# Fitting a minibinder to a bacterial GFA family protein

The surface covered in this study belongs to a bacterial GFA family protein. It takes in a short helix, several strands, their neighbouring loops and the tail of the chain. The binder is a helical protein of 85 residues. All structures and binding changes here are computed predictions, with none measured in the laboratory.

Target sequence: MLKGSCLCGAVTYEFDGEIDHIVCCHCSICRKYSGTAFATGSRIERSKFRLLTGTESLKEYQSSPGVHRVSCANCTSPLFTRRDATPDTLILRLGSLDTKLSAKPAAHIFVGDKAEWFDICDGMPQYETAP

Starting binder: GLSKEEKFALAERVVKEMFAEYGLPPRADKAAMLEKLMETFDKKPPEEVTEDDIERVMLKGGLGHDMADQAEELLAEMKDIYANR

The two are predicted to dock like this:
Amino acid sequence: MLKGSCLCGAVTYEFDGEIDHIVCCHCSICRKYSGTAFATGSRIERSKFRLLTGTESLKEYQSSPGVHRVSCANCTSPLFTRRDATPDTLILRLGSLDTKLSAKPAAHIFVGDKAEWFDICDGMPQYETAP
Amino acid sequence: GLSKEEKFALAERVVKEMFAEYGLPPRADKAAMLEKLMETFDKKPPEEVTEDDIERVMLKGGLGHDMADQAEELLAEMKDIYANR
Repeated sequence: MLKGSCLCGAVTYEFDGEIDHIVCCHCSICRKYSGTAFATGSRIERSKFRLLTGTESLKEYQSSPGVHRVSCANCTSPLFTRRDATPDTLILRLGSLDTKLSAKPAAHIFVGDKAEWFDICDGMPQYETAP
Repeated sequence: GLSKEEKFALAERVVKEMFAEYGLPPRADKAAMLEKLMETFDKKPPEEVTEDDIERVMLKGGLGHDMADQAEELLAEMKDIYANR
């Protein structure tokens, strides 16, 4: 059972599964939304994800048609992305986890849009777009 | 193959249909997408264009990975436009 929360603690969640595939996305949308050189994310089964508190404190931003980026309305912490085209899944933003993970990132994607001020030095596979 | 003028007409039509058909957001850079698609047609004929090529067009347009799930459908639309030109 994995647990996570936003920065202010108003939104909390549980995920009754494993995080077994993590990607680092360097696209400009992910960089802007996360305020970082890249965003970490893992596709998870929506049916195993549960909001425990703060459902009414969520704010959604539709960054593109059918793509909804979900954050805490109070502290603006990114939590997950949901896509209308794949309604059974969410992309969990791993910075919101409180539970420790043993899994490591598997790849860098959308490196064609990487921030010029950041160097990838970890030796993991890099894709201009995606595998 | 296609002449330079035919490549441009195809590229312009494809980008126009992407905006019209799929409702691309206002931040999408149409000129950058057109330029990238023209570069792609300079390297390979339209029938050899791949989903990765379409993803690169989207990336240059500022769409990031938001629209990546639609690359297969957009590629099929491009090839349909090409077949019926």

Every mutation is in the binder, and each mutant is built from and compared with the current lead, the best design up to that point. The first lead is the starting binder, which has no reliably predicted position on the target.

## The binder's third and fourth helices

The first mutant changes arginine 56 to tyrosine, leucine 59 to tyrosine, leucine 63 to phenylalanine and aspartate 66 to glutamine, and is expected to reduce affinity. It adds aromatic rings to the third helix and the following loop and removes a charge from the fourth helix. Its placement remains uncertain, so contacts cannot explain the loss.

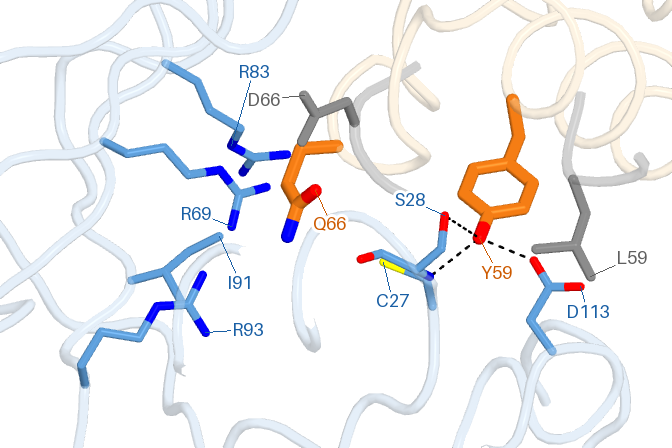
Aspartate 66 to glutamine and leucine 59 to tyrosine near target Arg69, Arg83 and Asp113, with old side chains gray, new ones orange and target residues blue. In every panel, a dashed line is a polar contact in that particular model; some don't hold up in repeat predictions, and the text doesn't count them.

With arginine 56 to glutamine, leucine 63 to tyrosine, glycine 64 to tryptophan and aspartate 69 to glutamine, the modelled interaction gets weaker. The binder loses charges from both helices and gains bulk in the loop between them, still without settling on a site.

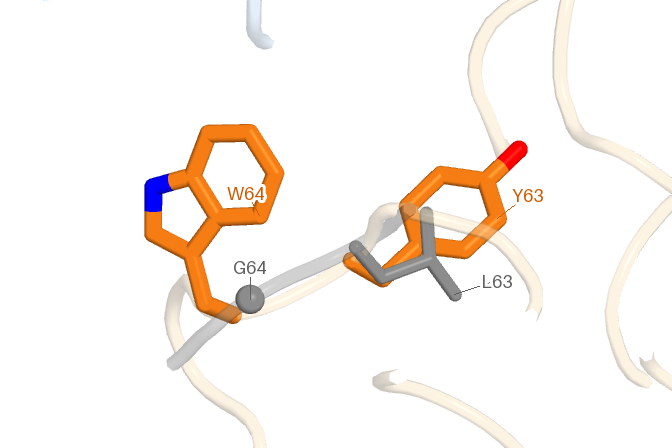
Glycine 64 to tryptophan and leucine 63 to tyrosine, with the old binder laid onto the new pose and no target residue close enough to draw.

Aspartate 66 to histidine with methionine 67 to phenylalanine lowers predicted affinity. Both put rings near the start of the fourth helix, but no dependable arrangement emerges to show why they fare poorly.

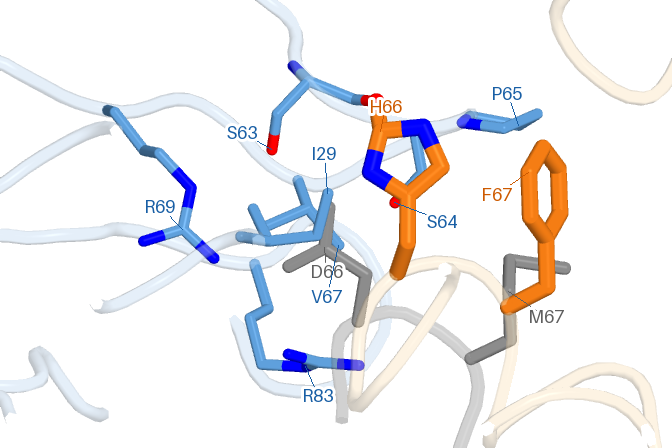
Aspartate 66 to histidine and methionine 67 to phenylalanine near target Ser64, Pro65 and Arg69.

Arginine 56 to lysine leaves predicted affinity about the same. The exchange preserves a positive charge on the third helix and leaves the binder's position unresolved.

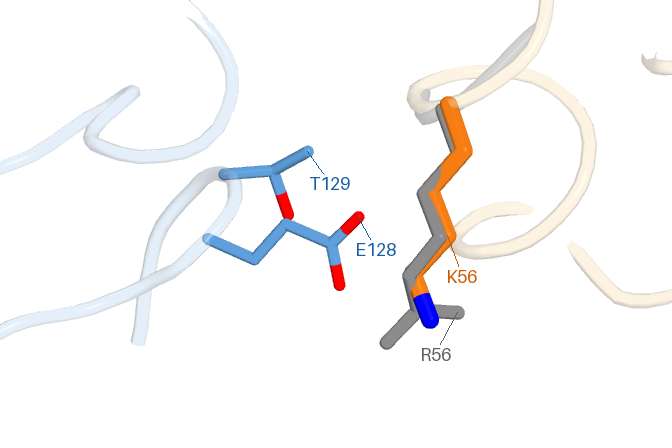
Arginine 56 to lysine near target Glu128 and Thr129.

Glycine 23 to tryptophan, in an earlier loop, together with aspartate 66 to tyrosine is expected to weaken binding. These large rings also fail to define an interface, and their effects cannot be separated.

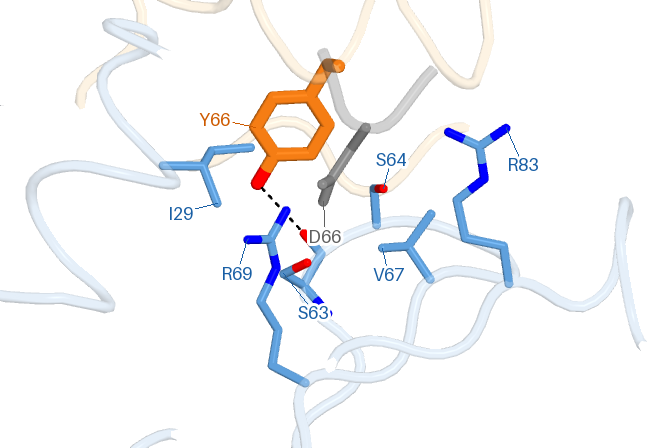
Aspartate 66 to tyrosine near target Ile29, Arg69 and Arg83.

Leucine 59 to threonine with leucine 63 to glycine makes the modelled interaction weaker. This mutant removes hydrophobic bulk from the third helix and the next loop, and it too lacks a trustworthy placement. None of these mutations is kept.

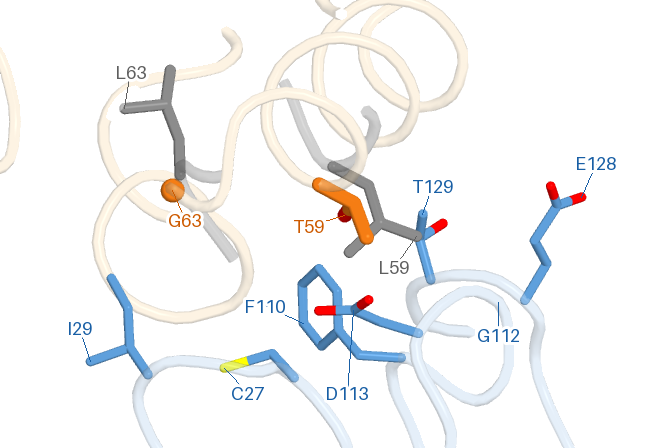
Leucine 59 to threonine and leucine 63 to glycine near target Ile29, Phe110 and Asp113.

## The target's tail and the loop around Phe110

Aspartate 52 to asparagine has no appreciable effect on predicted affinity. The neutral amide on the third helix grazes Thr129 and Ala130 in the target's tail, but the current lead stays as it is.

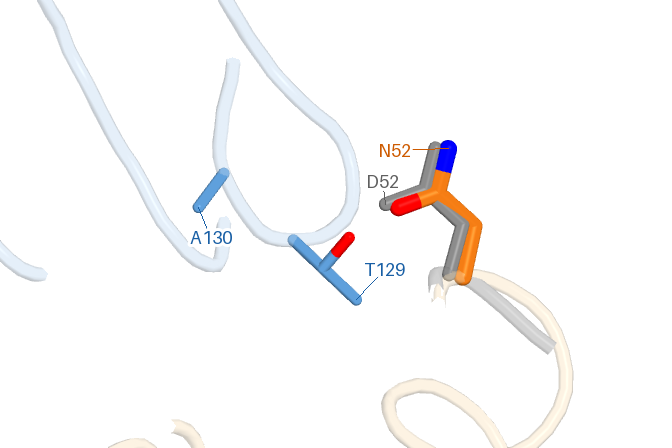
Aspartate 52 to asparagine beside target Thr129 and Ala130.

Combining aspartate 52 to asparagine, glutamate 55 to asparagine, glycine 62 to serine and histidine 65 to serine is expected to enhance affinity greatly. The previously unplaced binder now has a defined interface. Its Asn52 hydrogen-bonds to target Thr129, and its Asn55 rests against the same residue. Binder Ser65, on the fourth helix, packs against target Phe110 and makes a backbone hydrogen bond to target Arg83, while Ser62 in the binder's loop only brushes target Ile29.

Removing negative charge may ease the approach to a tail that carries target Glu128, and a small residue at binder position 65 may let the helix sit closer. Asn52 was insufficient alone, however, and no single mutation can take the credit. This mutant becomes the current lead.

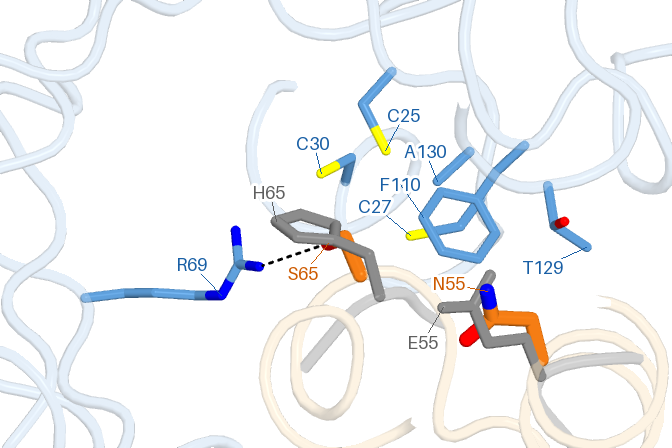
Histidine 65 to serine and glutamate 55 to asparagine near target Cys27, Phe110 and Thr129.

Proline 25 to glutamate, leucine 59 to arginine, glycine 64 to glutamine and alanine 68 to isoleucine together cause a large drop in predicted affinity. In the lead, binder Leu59 lies against target Phe110, Gly112 and Asp113, and binder Ala68 also meets Phe110. The binder's Pro25 and Gly64 make only glancing contacts. The mutant loses its defined placement, possibly because charge and bulk disrupt a close, partly hydrophobic fit.

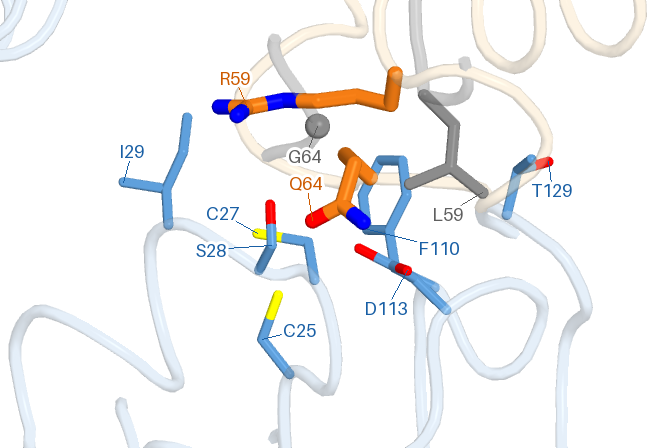
Leucine 59 to arginine and glycine 64 to glutamine, laid onto the lead's pose near target Ile29, Phe110 and Asp113.

Returning serine 62 to glycine strengthens the modelled interaction. Either residue only skims target Ile29, so the benefit may come from glycine's backbone freedom in the loop. Elsewhere, binder Asn52 gains a hydrogen bond to the backbone of target Ala130, and binder Asn55 and Asp69 pack against target Phe110 and Arg83, respectively. Binder Ala68 loses its packing, and Asp66 its backbone bond to target Arg83. Glycine is carried forward, showing that a favorable combination can contain an unhelpful member.

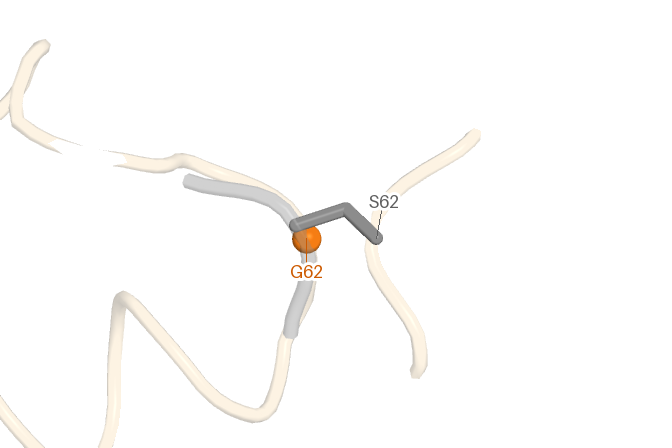
Serine 62 to glycine, with no target residue close enough to draw.

## Target Ser64 and the neighbouring arginines

Tyrosine 22 to leucine with methionine 67 to glutamine is expected to reduce affinity sharply. Binder position 22, in the first helix, loses its slight touch on target Pro65, while Gln67 turns a marginal contact into a hydrogen bond with target Ser64. However, binder Asp69 loses its salt bridge to target Arg43, and Asn52 its bond to target Ala130. These losses may outweigh the new contacts, and the mutant is set aside.

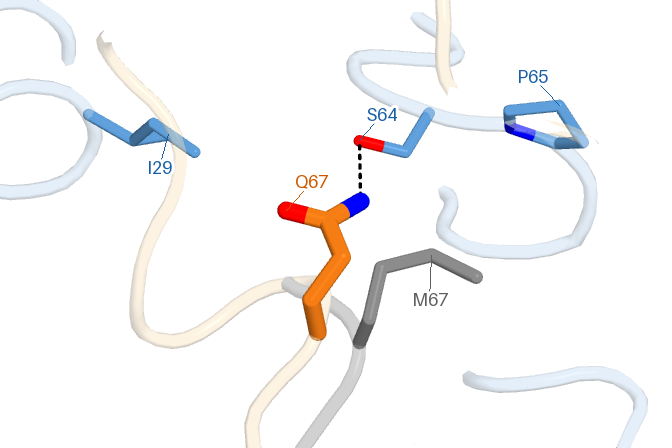
Methionine 67 to glutamine near target Ile29, Ser64 and Pro65.

For leucine 63 to isoleucine with aspartate 69 to proline, the modelled interaction is much weaker. Binder position 63 keeps its faint contacts with target Ile29 and Ser64. Binder Asp69, though, had formed salt bridges with target Arg43 and Arg83 and a hydrogen bond with target Thr86, whereas proline merely leans on Arg83. Lost charge pairing and possible distortion of the fourth helix are likely causes, although the proline is not tested alone.

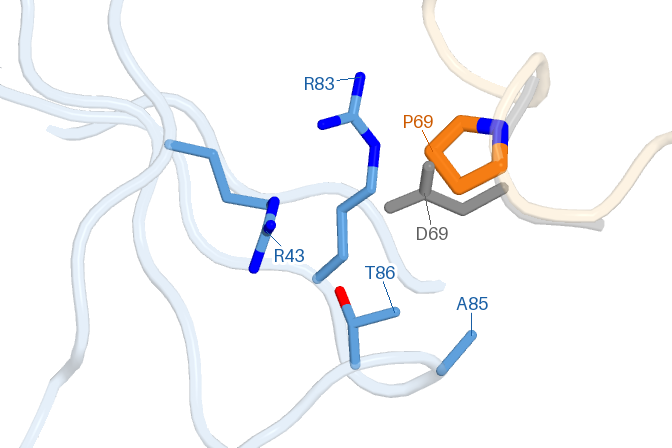
Aspartate 69 to proline near target Arg43, Arg83 and Thr86.

Asparagine 52 to arginine with aspartate 66 to arginine brings a steep fall in predicted affinity. In the lead, binder Asn52 holds the target's tail. Binder Asp66 hydrogen-bonds to target Ser63 and Ser64, packs against target Ile29 and Val67, and forms a salt bridge with target Arg69. The mutant can no longer be placed reliably, plausibly because its Arg66 would face a like charge, though Arg52 may contribute. The current lead is unchanged.

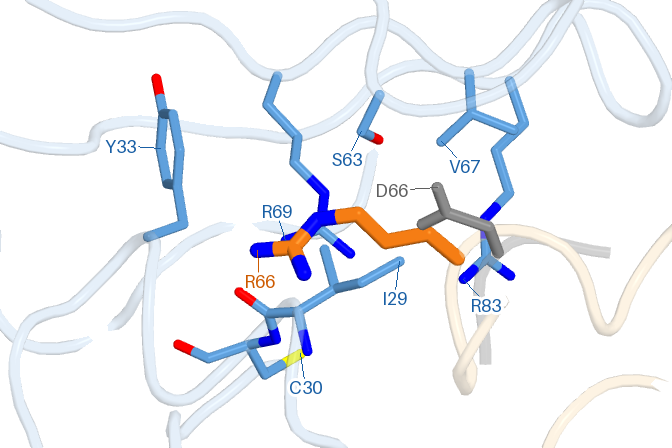
Aspartate 66 to arginine, laid onto the lead's pose near target Ile29, Ser63 and Arg69.

## Around target Pro65 and Phe110

Leucine 24 to phenylalanine with alanine 68 to valine is expected to enhance affinity. In the binder's loop, Phe24 packs against target Pro65, which leucine had hardly reached. On the fourth helix, Val68 similarly firms up a slight contact with target Phe110, and binder Leu59 gains packing on that ring. Both mutations appear to fill space beside nonpolar surfaces, and they enter the current lead together.

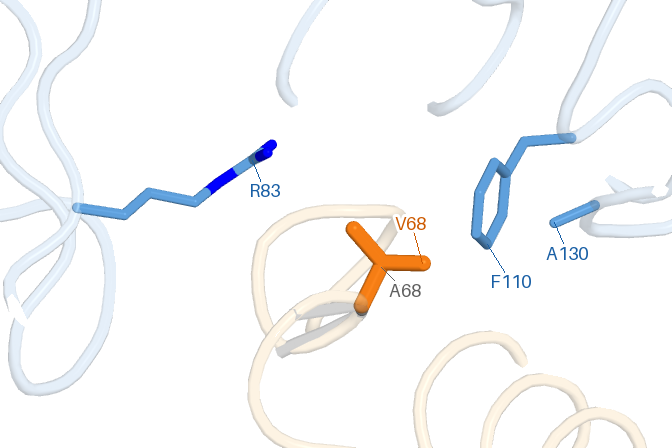
Alanine 68 to valine near target Arg83, Phe110 and Ala130.

Leucine 59 to methionine with glutamine 70 to methionine also raises predicted affinity. Binder Met59 keeps leucine's contacts with target Phe110, Gly112 and Asp113 and extends to Thr129. Binder Met70 rests on target Ala85 as glutamine did, but offers a less polar surface. Added reach and a better hydrophobic match may offset the loss of binder Arg27's hydrogen bond to target Ser64 and of binder Asn55's packing on Phe110. Both methionines are retained.

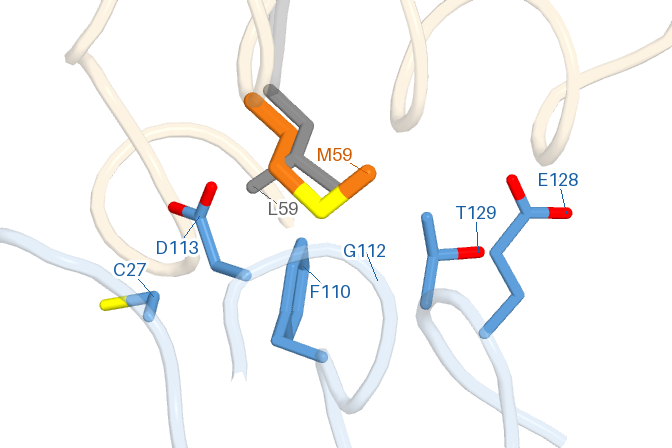
Leucine 59 to methionine near target Phe110, Gly112, Asp113 and Thr129.

Lysine 60 to arginine weakens the modelled interaction. Neither side chain on the third helix makes lasting contact with the target, and binder Arg27 even regains its bond to target Ser64. The contacts do not explain this result, and lysine stays.

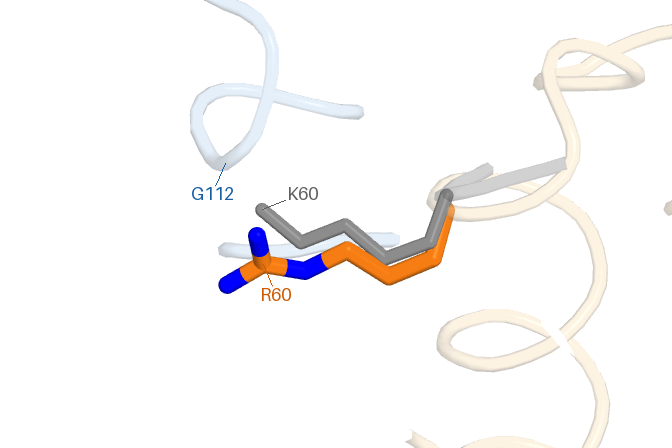
Lysine 60 to arginine near target Gly112.

Valine 68 to aspartate is expected to reduce affinity. The aspartate still meets target Phe110 and adds a salt bridge to target Arg83. Yet binder Asn52 loses its bond to target Ala130, and binder Asp69 and Met70 lose their packing on target Thr86 and Ala85. A carboxylate may be costly to bury beside the aromatic ring, or may pull the helix out of position. Valine is kept.

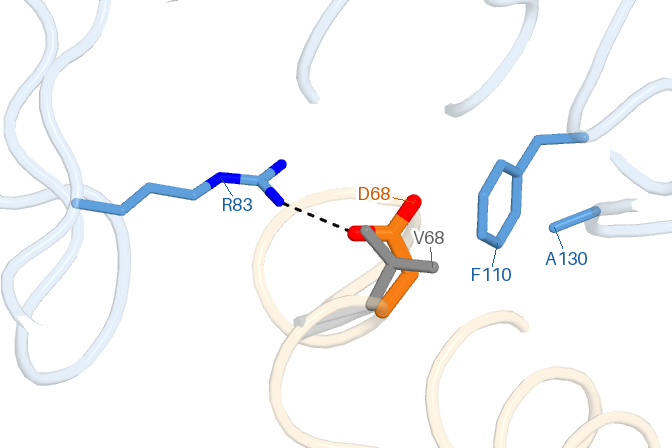
Valine 68 to aspartate near target Arg83 and Phe110.

With leucine 63 to tyrosine and methionine 67 to aspartate, predicted binding becomes far weaker. Binder Tyr63 remains peripheral, brushing target Ile29 and Phe110, while Asp67 gains a hydrogen bond to target Ser64. Binder Phe24 loses its packing on target Pro65, and binder Arg27 and Asn52 lose their bonds to the target backbone. As with glutamine at this position, the new bond accompanies losses elsewhere, and the mutant is dropped.

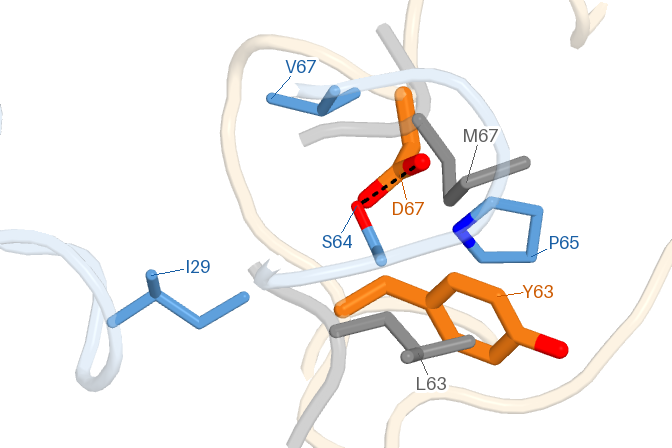
Methionine 67 to aspartate and leucine 63 to tyrosine near target Ile29, Ser64 and Pro65.

Tyrosine 22 to leucine with serine 65 to methionine lowers predicted affinity. Binder position 22 still only grazes target Pro65. Binder Met65 keeps serine's contacts and reaches target Cys25, Cys27, Cys30 and Ile109, but binder Asp69 and Met70 lose their packing on target Thr86 and Ala85. The longer side chain may prop up the helix, although Leu22 could share the responsibility. Neither mutation is kept.

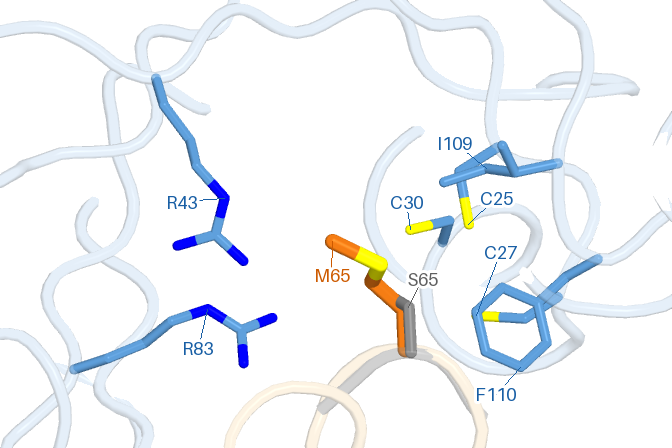
Serine 65 to methionine near target Cys25, Cys27, Cys30 and Phe110.

## The interface as a whole

The best design is the lead that introduced Met59 and Met70, and it also carries Phe24, Asn52, Asn55, Ser65 and Val68. Its interface is confidently modelled, and its predicted binding is far stronger than that of the start.

Final binder: GLSKEEKFALAERVVKEMFAEYGFPPRADKAAMLEKLMETFDKKPPEEVTENDINRVMMKGGLGSDMVDMAEELLAEMKDIYANR

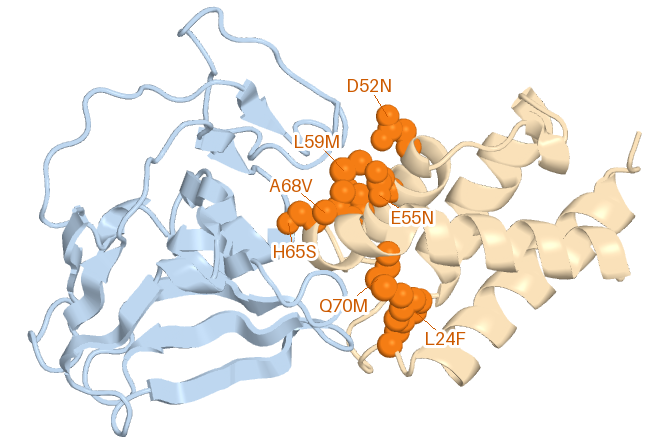
The final complex, with the target pale blue, the binder pale orange and side chains that differ from the start as orange spheres.

The predictions favor acidic side chains at binder positions 66 and 69, facing target Arg69, Arg43 and Arg83. They favor moderate hydrophobic residues, binder Met59 and Val68, around target Phe110, with a small serine at 65. At the edges, binder Phe24 covers target Pro65, Met70 covers target Ala85, and Arg27 meets target Ile29 and the Ser63 backbone. Along the target's tail, neutral amides at binder positions 52 and 55 suit Thr129 and Ala130, while binder Arg56 pairs with target Glu128.

Single mutations support glycine at binder position 62, lysine at 60 and valine over aspartate at 68. The other preferences rest on combined mutations or modelled contacts and are less certain. The predictions argue against removing the acids at 66 and 69, placing charge against target Phe110, enlarging binder residues 63 to 65, or making position 67 polar. An added hydrogen bond or salt bridge is not favored when it comes at the expense of the wider fit.